# Reading a nanobody interface on a Sel1 repeat protein

The surface covered by this nanobody is mostly helical, with nonpolar side chains lying beside a polar stretch that runs into a loop. It belongs to the target, a Sel1 repeat family protein from Spirochaetaceae, and the sequence shown may be just one domain.

Target sequence: MVDNNKKKTIFNIIPEEGFIKIPKTGSVVVSSGDRVVLVRKANELMNKKDYNGAKRIYLAIEYSAGLIRLGDYYENNGNTLEALKMYKAAKAQAKLENISKKMADVLRVWLKS

Starting nanobody sequence: QVQLQESGGGLVQAGGSLRLSCAASGSISNFFAMGWYRQAPGKLRELVAAIILQEILYYADSVKGRFTISRDNAKNTVYLQMNSLKAEDTAVYYCNALRLTATGSYNYWGQGTQVTVSS

Predicted complex (target, then binder):
């Protein structure tokens, strides 16, 4: 429900409002109501398999649960690099450690073959 | 299933160059690692060069500075440029790819291409 603020799409999160000076970078500051709408929209995109659209929203609002869900999708589909990127953006240390250990274990075996 | 096909091997004089190609039957962007092994008669197979996570390059000490691995994702092909070849580089060269998923790892090999370096 982005229309509460404006007639615009998810790109119209109001980044310059609130305490945080938006020119810095990274995430945007949104109201709790706007955050709920964006999370719901990104989850709908995930369900429709629009992973790039969901990724954009999850990164913008730093929604860790969504980023972890994307990381799991990429890992299950063998896209190890994208999985790493999602887990890093989510600050999912346990996921990063687990995938890193798996990569090391596989490389150790691979180099001896 | 994924198939790997090597090409570019042959006979070359010492000091010469060859470029090996490895064409994959599917997208190479999903491989955790791709690379080249070689095996000379009476020797153990050794990893020569690899691309890991599409960005990390590995080279065996014996080929550093002489060999270059590269990829072309649009052609689903990995290359090994071999310069300043030596008799010791004579071997069958195998393309290898490793796919890593949440549930397991999968290892794919080509049939190999002969490289012979004459004195």
């Amino acid at each position: 429900m982005v229309d509460n603020n404006k007639k615009k799409t998810i790109f119209n999160i109001i980044p310059e409002e609130g305490f945080i000076k938006i020119p810095k970078t990274g995430s945007v500051v949104v109201s709790s109501g706007d955050r709920v709408v964006l999370v719901r929209k990104a989850n709908e995109l995930m369900n429709k398999k629009d992973y790039n659209g969901a990724k954009r929203i999850y990164l913008a609002i730093e929604y860790s649960a969504g980023l972890i869900r994307l990381g799991d999708y990429y890992e299950n589909n063998g896209n190890t690099l994208e999985a790493l990127k999602m887990y890093k953006a989510a600050k999912a240390q346990a996921k990063l450690e687990n995938i890193s250990k798996k990569m090391a274990d596989v490389l150790r075996v691979w180099l001896k073959s | 299933q994924v198939q790997l096909q090597e090409s570019g091997g042959g006979l070359v004089q010492a000091g010469g160059s060859l470029r090996l190609s490895c064409a994959a039957s599917g997208s190479i962007s999903n491989f955790f690692a791709m690379g080249w092994y070689r095996q000379a008669p009476g020797k153990l197979r050794e990893l020569v060069a690899a691309i890991i996570l599409q960005e990390i390059l590995y080279y065996a000490d014996s080929v550093k500075g002489r060999f270059t691995i590269s990829r072309d994702n649009a052609k689903n092909t990995v290359y090994l440029q071999m310069n300043s070849l030596k008799a010791e580089d004579t071997a069958v060269y195998y393309c290898n790819a490793l796919r890593l998923t949440a549930t397991g790892s999968y290892n794919y090999w080509g049939q190999g291409t002969q490289v012979t370096v004459s004195s």

All structures here are modeled, so every effect on binding is a prediction, not a measurement. Numbering runs sequentially along each chain and follows no antibody scheme. Each candidate mutates the baseline, the best binder so far, and is compared with it.

## p.Phe32Ile and p.Leu100Val

Q: What happens to binding with p.Phe32Ile and p.Leu100Val?

A: It likely goes down. In the baseline, CDR1 Phe32 rests against target Thr80, Met103 and Leu107, while CDR3 Leu100 meets target Lys102 and Met103. Smaller, beta-branched side chains may fill these sites poorly, but the candidate has no reliable pose and neither mutation is isolated.

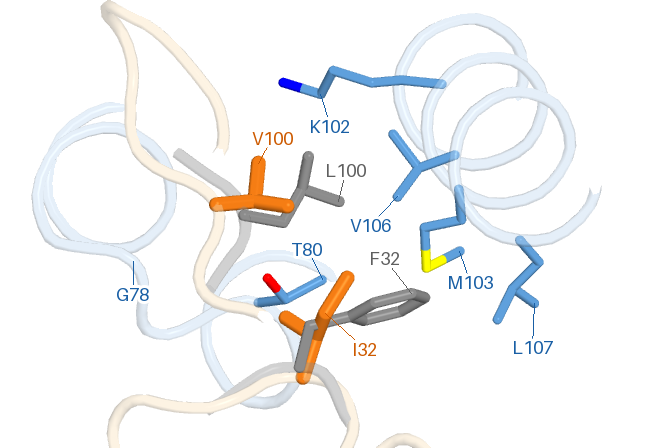
Mutations p.Phe32Ile and p.Leu100Val overlaid on the baseline pose near target Thr80, Lys102, Met103 and Leu107, with old side chains gray, new ones orange and target residues blue. Dashes in these pictures mark polar contacts in a single prediction; a bond that most other predictions lack is treated as absent in the text.

## p.Ala102Asp

Q: Is the p.Ala102Asp candidate likely to gain or lose affinity?

A: Likely to lose it. CDR3 Asp102 keeps alanine's backbone hydrogen bond to target Glu75 and its contacts with Glu75 and Asn76, while binder Leu53 loses target Met103. Repulsion between the neighboring acids is a plausible cause.

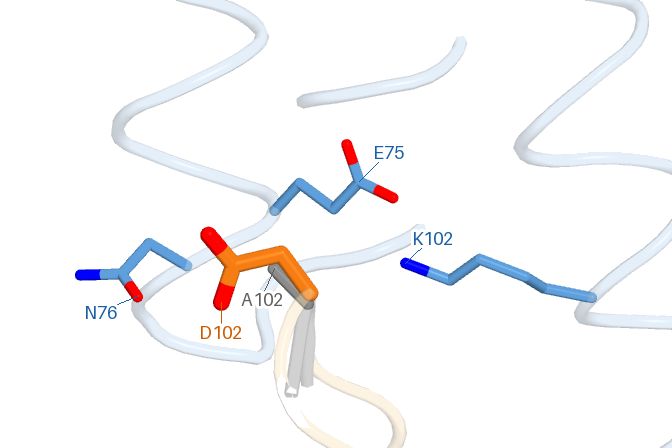
Mutation p.Ala102Asp beside target Glu75, Asn76 and Lys102.

## p.Tyr58Ile

Q: In brief, what is the expected effect of p.Tyr58Ile?

A: It is expected to enhance binding, and joins the baseline. CDR2 Tyr58 has no consistent target contact, and Ile58 only grazes target Leu111. Binder Leu53 again loses target Met103. These contacts do not explain the gain.

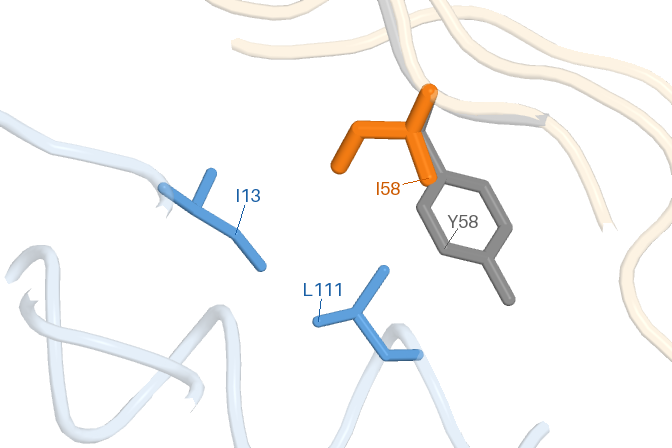
Mutation p.Tyr58Ile near target Ile13 and Leu111, with the old binder overlaid on the new pose.

## p.Ile56Leu

Q: Is binding predicted to be impaired by p.Ile56Leu?

A: No, it is likely preserved. CDR2 Ile56 lies against target Ile13 and Phe19, whereas leucine just brushes Ile13, suggesting that this packing contributes little. The baseline keeps isoleucine.

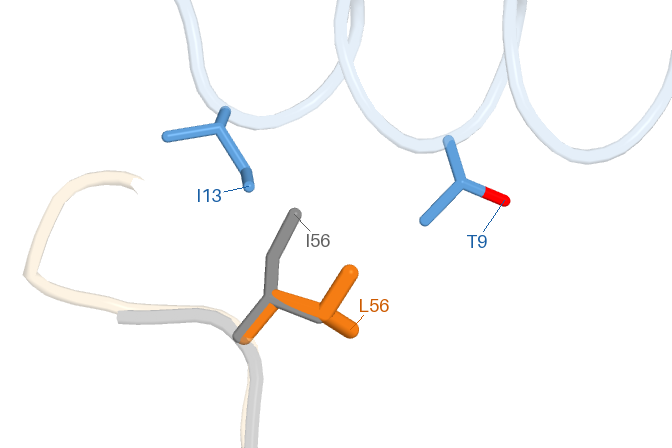
Mutation p.Ile56Leu near target Thr9 and Ile13, with the old binder overlaid on the new pose.

## p.Phe32Trp and p.Ser105Asn

Q: What happens to binding with p.Phe32Trp and p.Ser105Asn?

A: It likely drops sharply. Binder Phe32 sits against target Thr80, Met103 and Leu107, and CDR3 Ser105 against target Val106. Both replacements are larger and may crowd the helices, though no dependable pose confirms this.

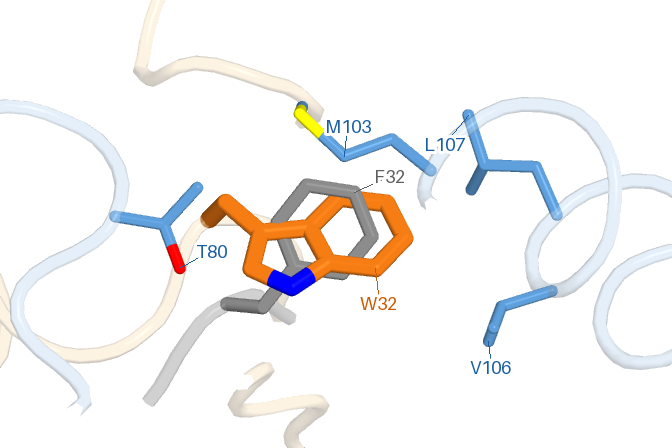
Mutation p.Phe32Trp among target Thr80, Met103, Val106 and Leu107.

## p.Arg99Ile and p.Leu100Glu

Q: Assess whether p.Arg99Ile with p.Leu100Glu is likely to gain or lose affinity.

A: Likely to lose a great deal. In the baseline's CDR3, Arg99 skims target Asn77, and Leu100 covers target Lys102, Met103 and Val106. The candidate cannot be placed reliably. Burying a charge on that largely nonpolar patch may be costly, although losing arginine could also matter.

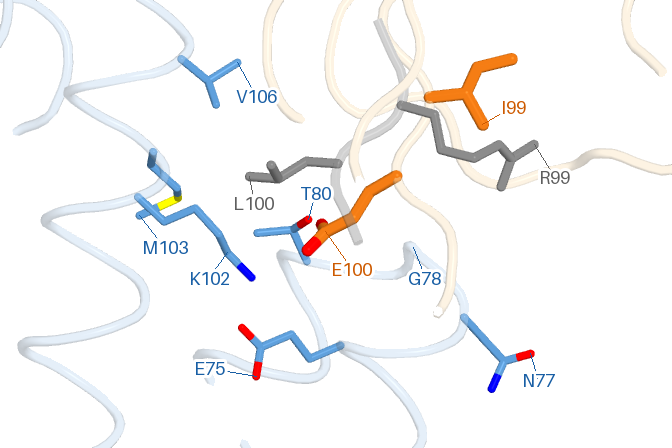
Mutations p.Arg99Ile and p.Leu100Glu overlaid on the baseline pose near target Asn77, Lys102, Met103 and Val106.

## p.Leu53Trp and p.Leu100Trp

Q: What is the expected effect of p.Leu53Trp with p.Leu100Trp?

A: The pair is expected to diminish binding greatly. CDR2 Leu53 contacts target Phe19, Thr80 and Leu81, and binder Leu100 contacts target Lys102, Met103 and Val106. Tryptophan is hydrophobic too, but may be too bulky at either site; the new pose is uncertain.

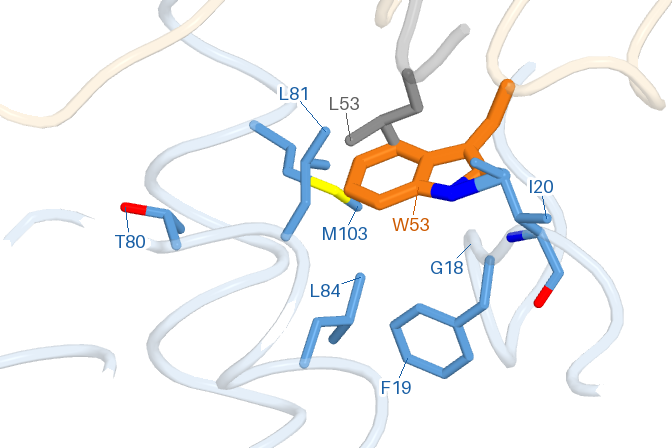
Mutation p.Leu53Trp among target Phe19, Thr80, Leu81 and Leu84.

## p.Ser29Asn and p.Asn107Ser

Q: Is binding predicted to be impaired by p.Ser29Asn with p.Asn107Ser?

A: No, it is likely enhanced, and both mutations carry forward. CDR1 Ser29 has no regular partner, while Asn29 brushes target Gly78 and Asn79. CDR3 Asn107 lightly touches target Trp110 and Ser113, and serine retains only the touch on Trp110. Such faint contacts leave the gain unexplained.

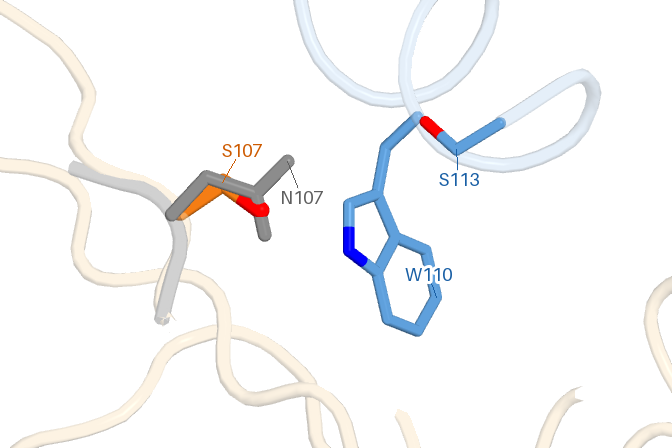
Mutation p.Asn107Ser near target Trp110 and Ser113.

## p.Leu100Ile

Q: What happens to binding in the p.Leu100Ile candidate?

A: It likely goes down. Binder Leu100 now contacts target Lys102 and Met103; isoleucine keeps both and adds Val106. Contacts alone do not explain the loss, but branching nearer the backbone may suit this site less well.

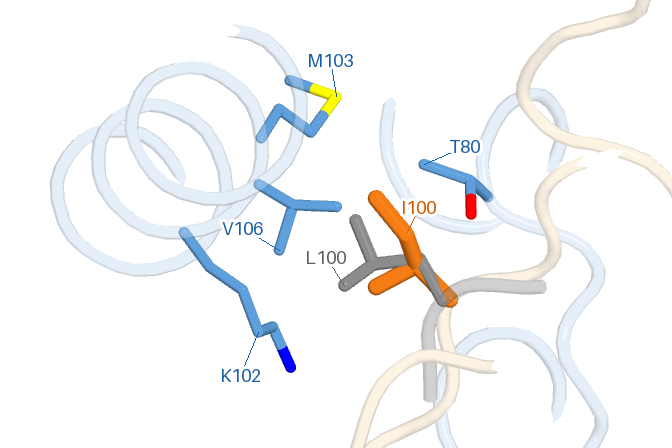
Mutation p.Leu100Ile beside target Lys102, Met103 and Val106.

## p.Leu53Phe and p.Ala102Ser

Q: Is a candidate with p.Leu53Phe and p.Ala102Ser likely to gain or lose affinity?

A: Likely to lose heavily. Binder Phe53 keeps leucine's contacts with target Thr80, Leu81, Leu84 and Met103 and adds Ile14. Binder Ser102 keeps alanine's contacts and adds a hydrogen bond to target Asn76. Binder Gln54, however, loses target Leu81. The added contacts may conceal a strained fit, and neither mutation can be blamed alone.

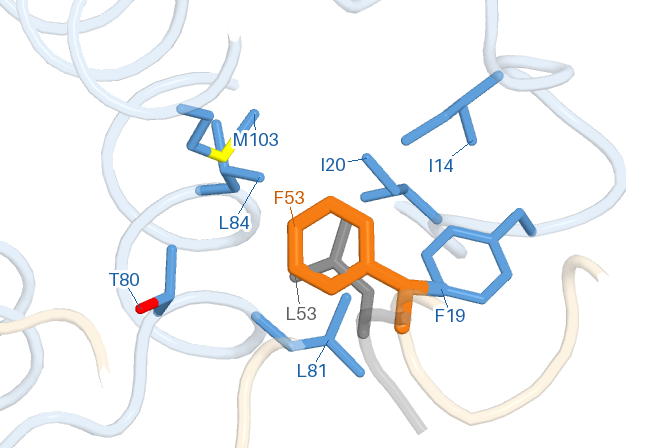
Mutation p.Leu53Phe among target Ile14, Thr80, Leu81, Leu84 and Met103.

## p.Arg99Thr and p.Leu100Asp

Q: Briefly, what effect is expected from p.Arg99Thr with p.Leu100Asp?

A: Binding is expected to diminish greatly. In the baseline, Arg99 hydrogen-bonds to the backbone of target Asn77, and Leu100 lies against target Lys102 and Met103. No trustworthy pose emerges. Threonine may be too short for that bond, and aspartate is probably a poor partner for methionine.

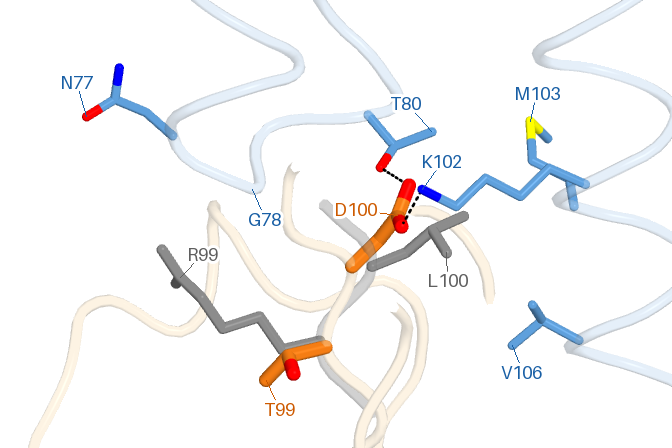
Mutations p.Arg99Thr and p.Leu100Asp near target Asn77, Lys102 and Met103.

## p.Ile58Phe and p.Thr101Ile

Q: Is binding predicted to be impaired by p.Ile58Phe with p.Thr101Ile?

A: No, it probably holds, and the baseline stays. Binder Phe58 loses isoleucine's faint touch on target Leu111. CDR3 Ile101 trades a backbone hydrogen bond to target Lys102 for glancing contacts with Lys102 and Glu75 through Gly78.

Binder Arg45 and Ala102 lose their bonds to target Ser113 and Glu75, respectively. Perhaps in compensation, binder Gln54 bonds to target Asn79 and binder Phe32 reaches target Val106.

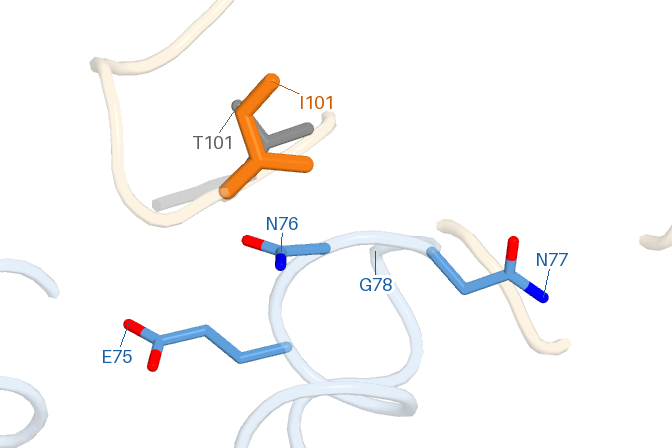
Mutation p.Thr101Ile beside target Glu75, Asn76, Asn77 and Gly78.

## p.Ser107Trp

Q: What happens to binding with p.Ser107Trp?

A: It likely stays put, so serine remains. Binder Ser107 only skims target Trp110, whereas tryptophan settles against Val109 and Trp110. Binder Asn30, Phe32 and Ile52 also gain contacts. Losses may offset this: hydrogen bonds to the target backbone at Glu75 and Ser113 disappear, as does binder Asn96's packing against target Trp110.

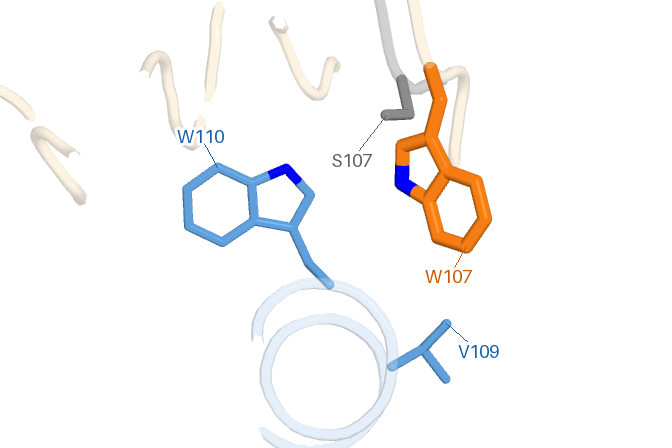
Mutation p.Ser107Trp beside target Val109 and Trp110.

## p.Leu98Glu and p.Ser105Tyr

Q: Assess whether p.Leu98Glu with p.Ser105Tyr is likely to gain or lose affinity.

A: Likely to lose a great deal. CDR3 Leu98 covers target Val106 and Trp110, and binder Ser105 also meets Val106. Added charge, added bulk or both could disrupt this nonpolar contact, but the candidate's pose is unresolved.

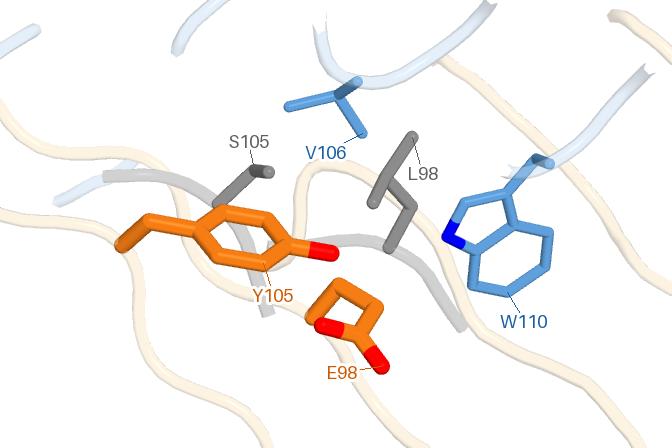
Mutations p.Leu98Glu and p.Ser105Tyr near target Val106 and Trp110.

## p.Phe32Leu

Q: In short, what is the expected effect of p.Phe32Leu?

A: It is expected to enhance binding, and enters the baseline. Binder Leu32 keeps phenylalanine's target partners, Thr80, Met103 and Leu107, so a smaller, flexible nonpolar side chain may simply fit better. The gain comes even though binder Thr101 and Ala102 lose their backbone hydrogen bonds to the target.

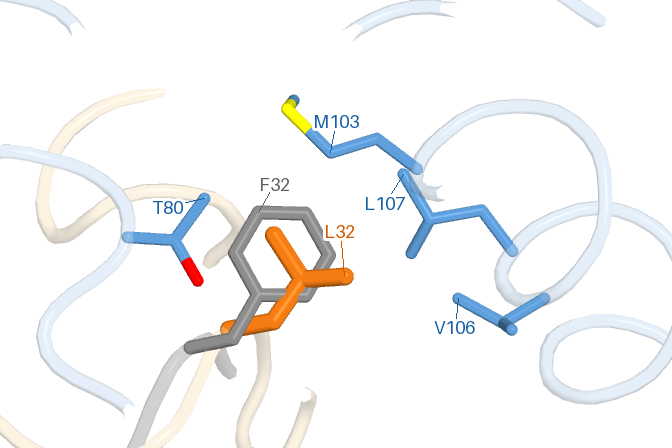
Mutation p.Phe32Leu among target Thr80, Met103 and Leu107.

## p.Leu32Tyr

Q: Is binding predicted to be impaired by p.Leu32Tyr?

A: Yes, it is likely impaired. Binder Tyr32 keeps target Met103 and Leu107 and hydrogen-bonds to the Met103 backbone, but loses Thr80. Binder Thr101 and Ala102 regain their bonds, while binder Gln54 and Glu55 lose target Leu81 and Phe19, respectively. Nonpolar fit seems to outweigh extra hydrogen bonds here.

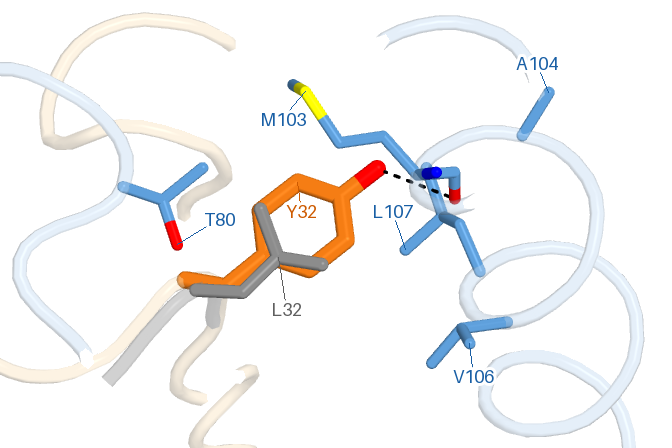
Mutation p.Leu32Tyr among target Thr80, Met103 and Leu107.

## p.Glu55Gln and p.Ala102Pro

Q: What happens to binding with p.Glu55Gln and p.Ala102Pro?

A: It likely goes up, and both mutations are kept. CDR2 Gln55 exchanges glutamate's contact with target Phe19 for a light touch on Leu81. Binder Pro102 meets target Glu75 and Asn76, where alanine meets only Glu75. At target Asn77, binder Asn30 gains a contact and binder Arg99 loses its bond. Proline may stiffen CDR3, but either mutation could be responsible.

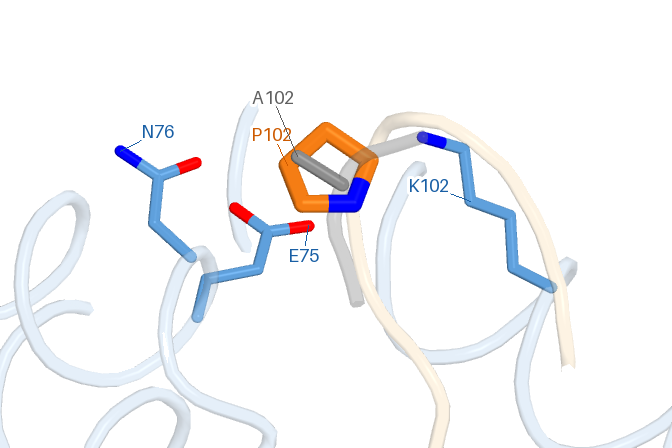
Mutation p.Ala102Pro beside target Glu75, Asn76 and Lys102.

## p.Leu32Asp

Q: Is the p.Leu32Asp candidate likely to gain or lose affinity?

A: Likely to lose heavily. Binder Leu32 nestles among target Thr80, Met103 and Leu107, while the aspartate candidate has no credible placement. A carboxylate there would probably shed water without finding a compensating charge.

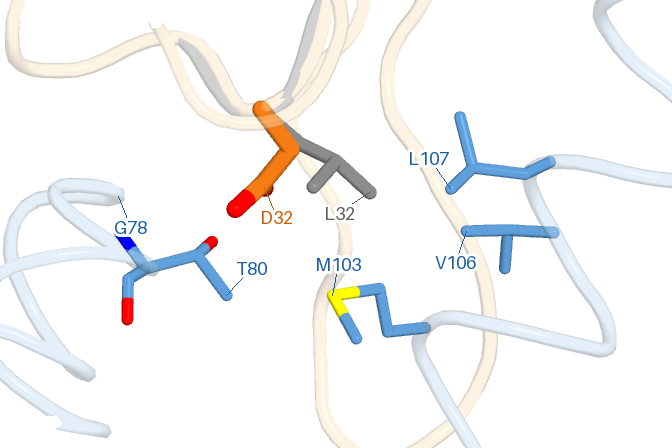
Mutation p.Leu32Asp overlaid on the baseline pose near target Thr80, Met103 and Leu107.

## p.Asn96Tyr

Q: What effect on binding is expected from p.Asn96Tyr?

A: Essentially none is expected, so asparagine stays. CDR3 Tyr96 still lies against target Trp110 but lacks asparagine's hydrogen bond to it. Framework Tyr37 shifts its bond from that residue's backbone to its side chain and loses its own packing, while binder Leu47 and Ile52 gain contact with Trp110. These changes may cancel.

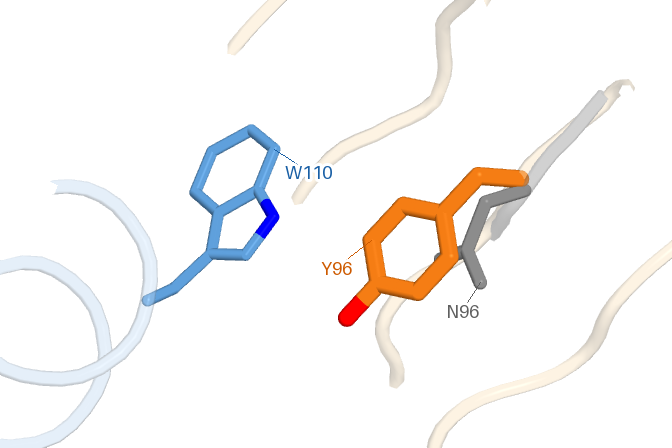
Mutation p.Asn96Tyr beside target Trp110, with the old binder overlaid on the new pose.

## The resulting design

The best design carries p.Ser29Asn, p.Phe32Leu, p.Glu55Gln, p.Tyr58Ile, p.Ala102Pro and p.Asn107Ser. Its predicted binding is far better than the starting nanobody's, and its interface is modeled with confidence.

Final sequence: QVQLQESGGGLVQAGGSLRLSCAASGSINNFLAMGWYRQAPGKLRELVAAIILQQILIYADSVKGRFTISRDNAKNTVYLQMNSLKAEDTAVYYCNALRLTPTGSYSYWGQGTQVTVSS

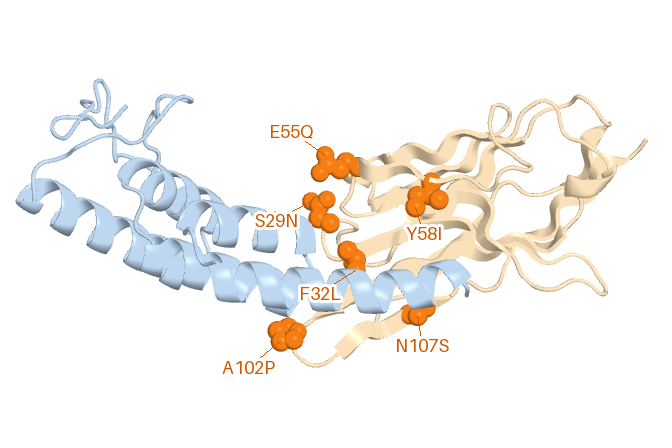
The final complex, with the target pale blue, the binder pale orange and side chains that differ from the start as orange spheres.

## What this target wants from a binder

The predictions favor medium-sized nonpolar side chains against the target's helices. Binder Leu32, Leu53 and Leu100 surround target Met103, and binder Leu98 spans target Val106 and Trp110. Single mutations support leucine over phenylalanine, tyrosine and aspartate at binder position 32, and over isoleucine at 100. Evidence at 53 and 98 comes only from paired mutations.

Binder Ala33, Tyr37, Ala50 and Asn96 also gather around target Trp110, where aromatic replacements at binder positions 96 or 107 bring no predicted benefit. Toward the edges, the models favor binder Ile58, Asn29 together with Ser107, and Gln55 together with Pro102.

The predictions disfavor acids at binder positions 32 and 102. They also disfavor every pair that puts an acid at 98 or 100, or a larger aromatic at 32, 53, 100 or 105. Additional contacts or hydrogen bonds do not by themselves improve predicted binding; side chains that match the site in shape and polarity appear to matter more.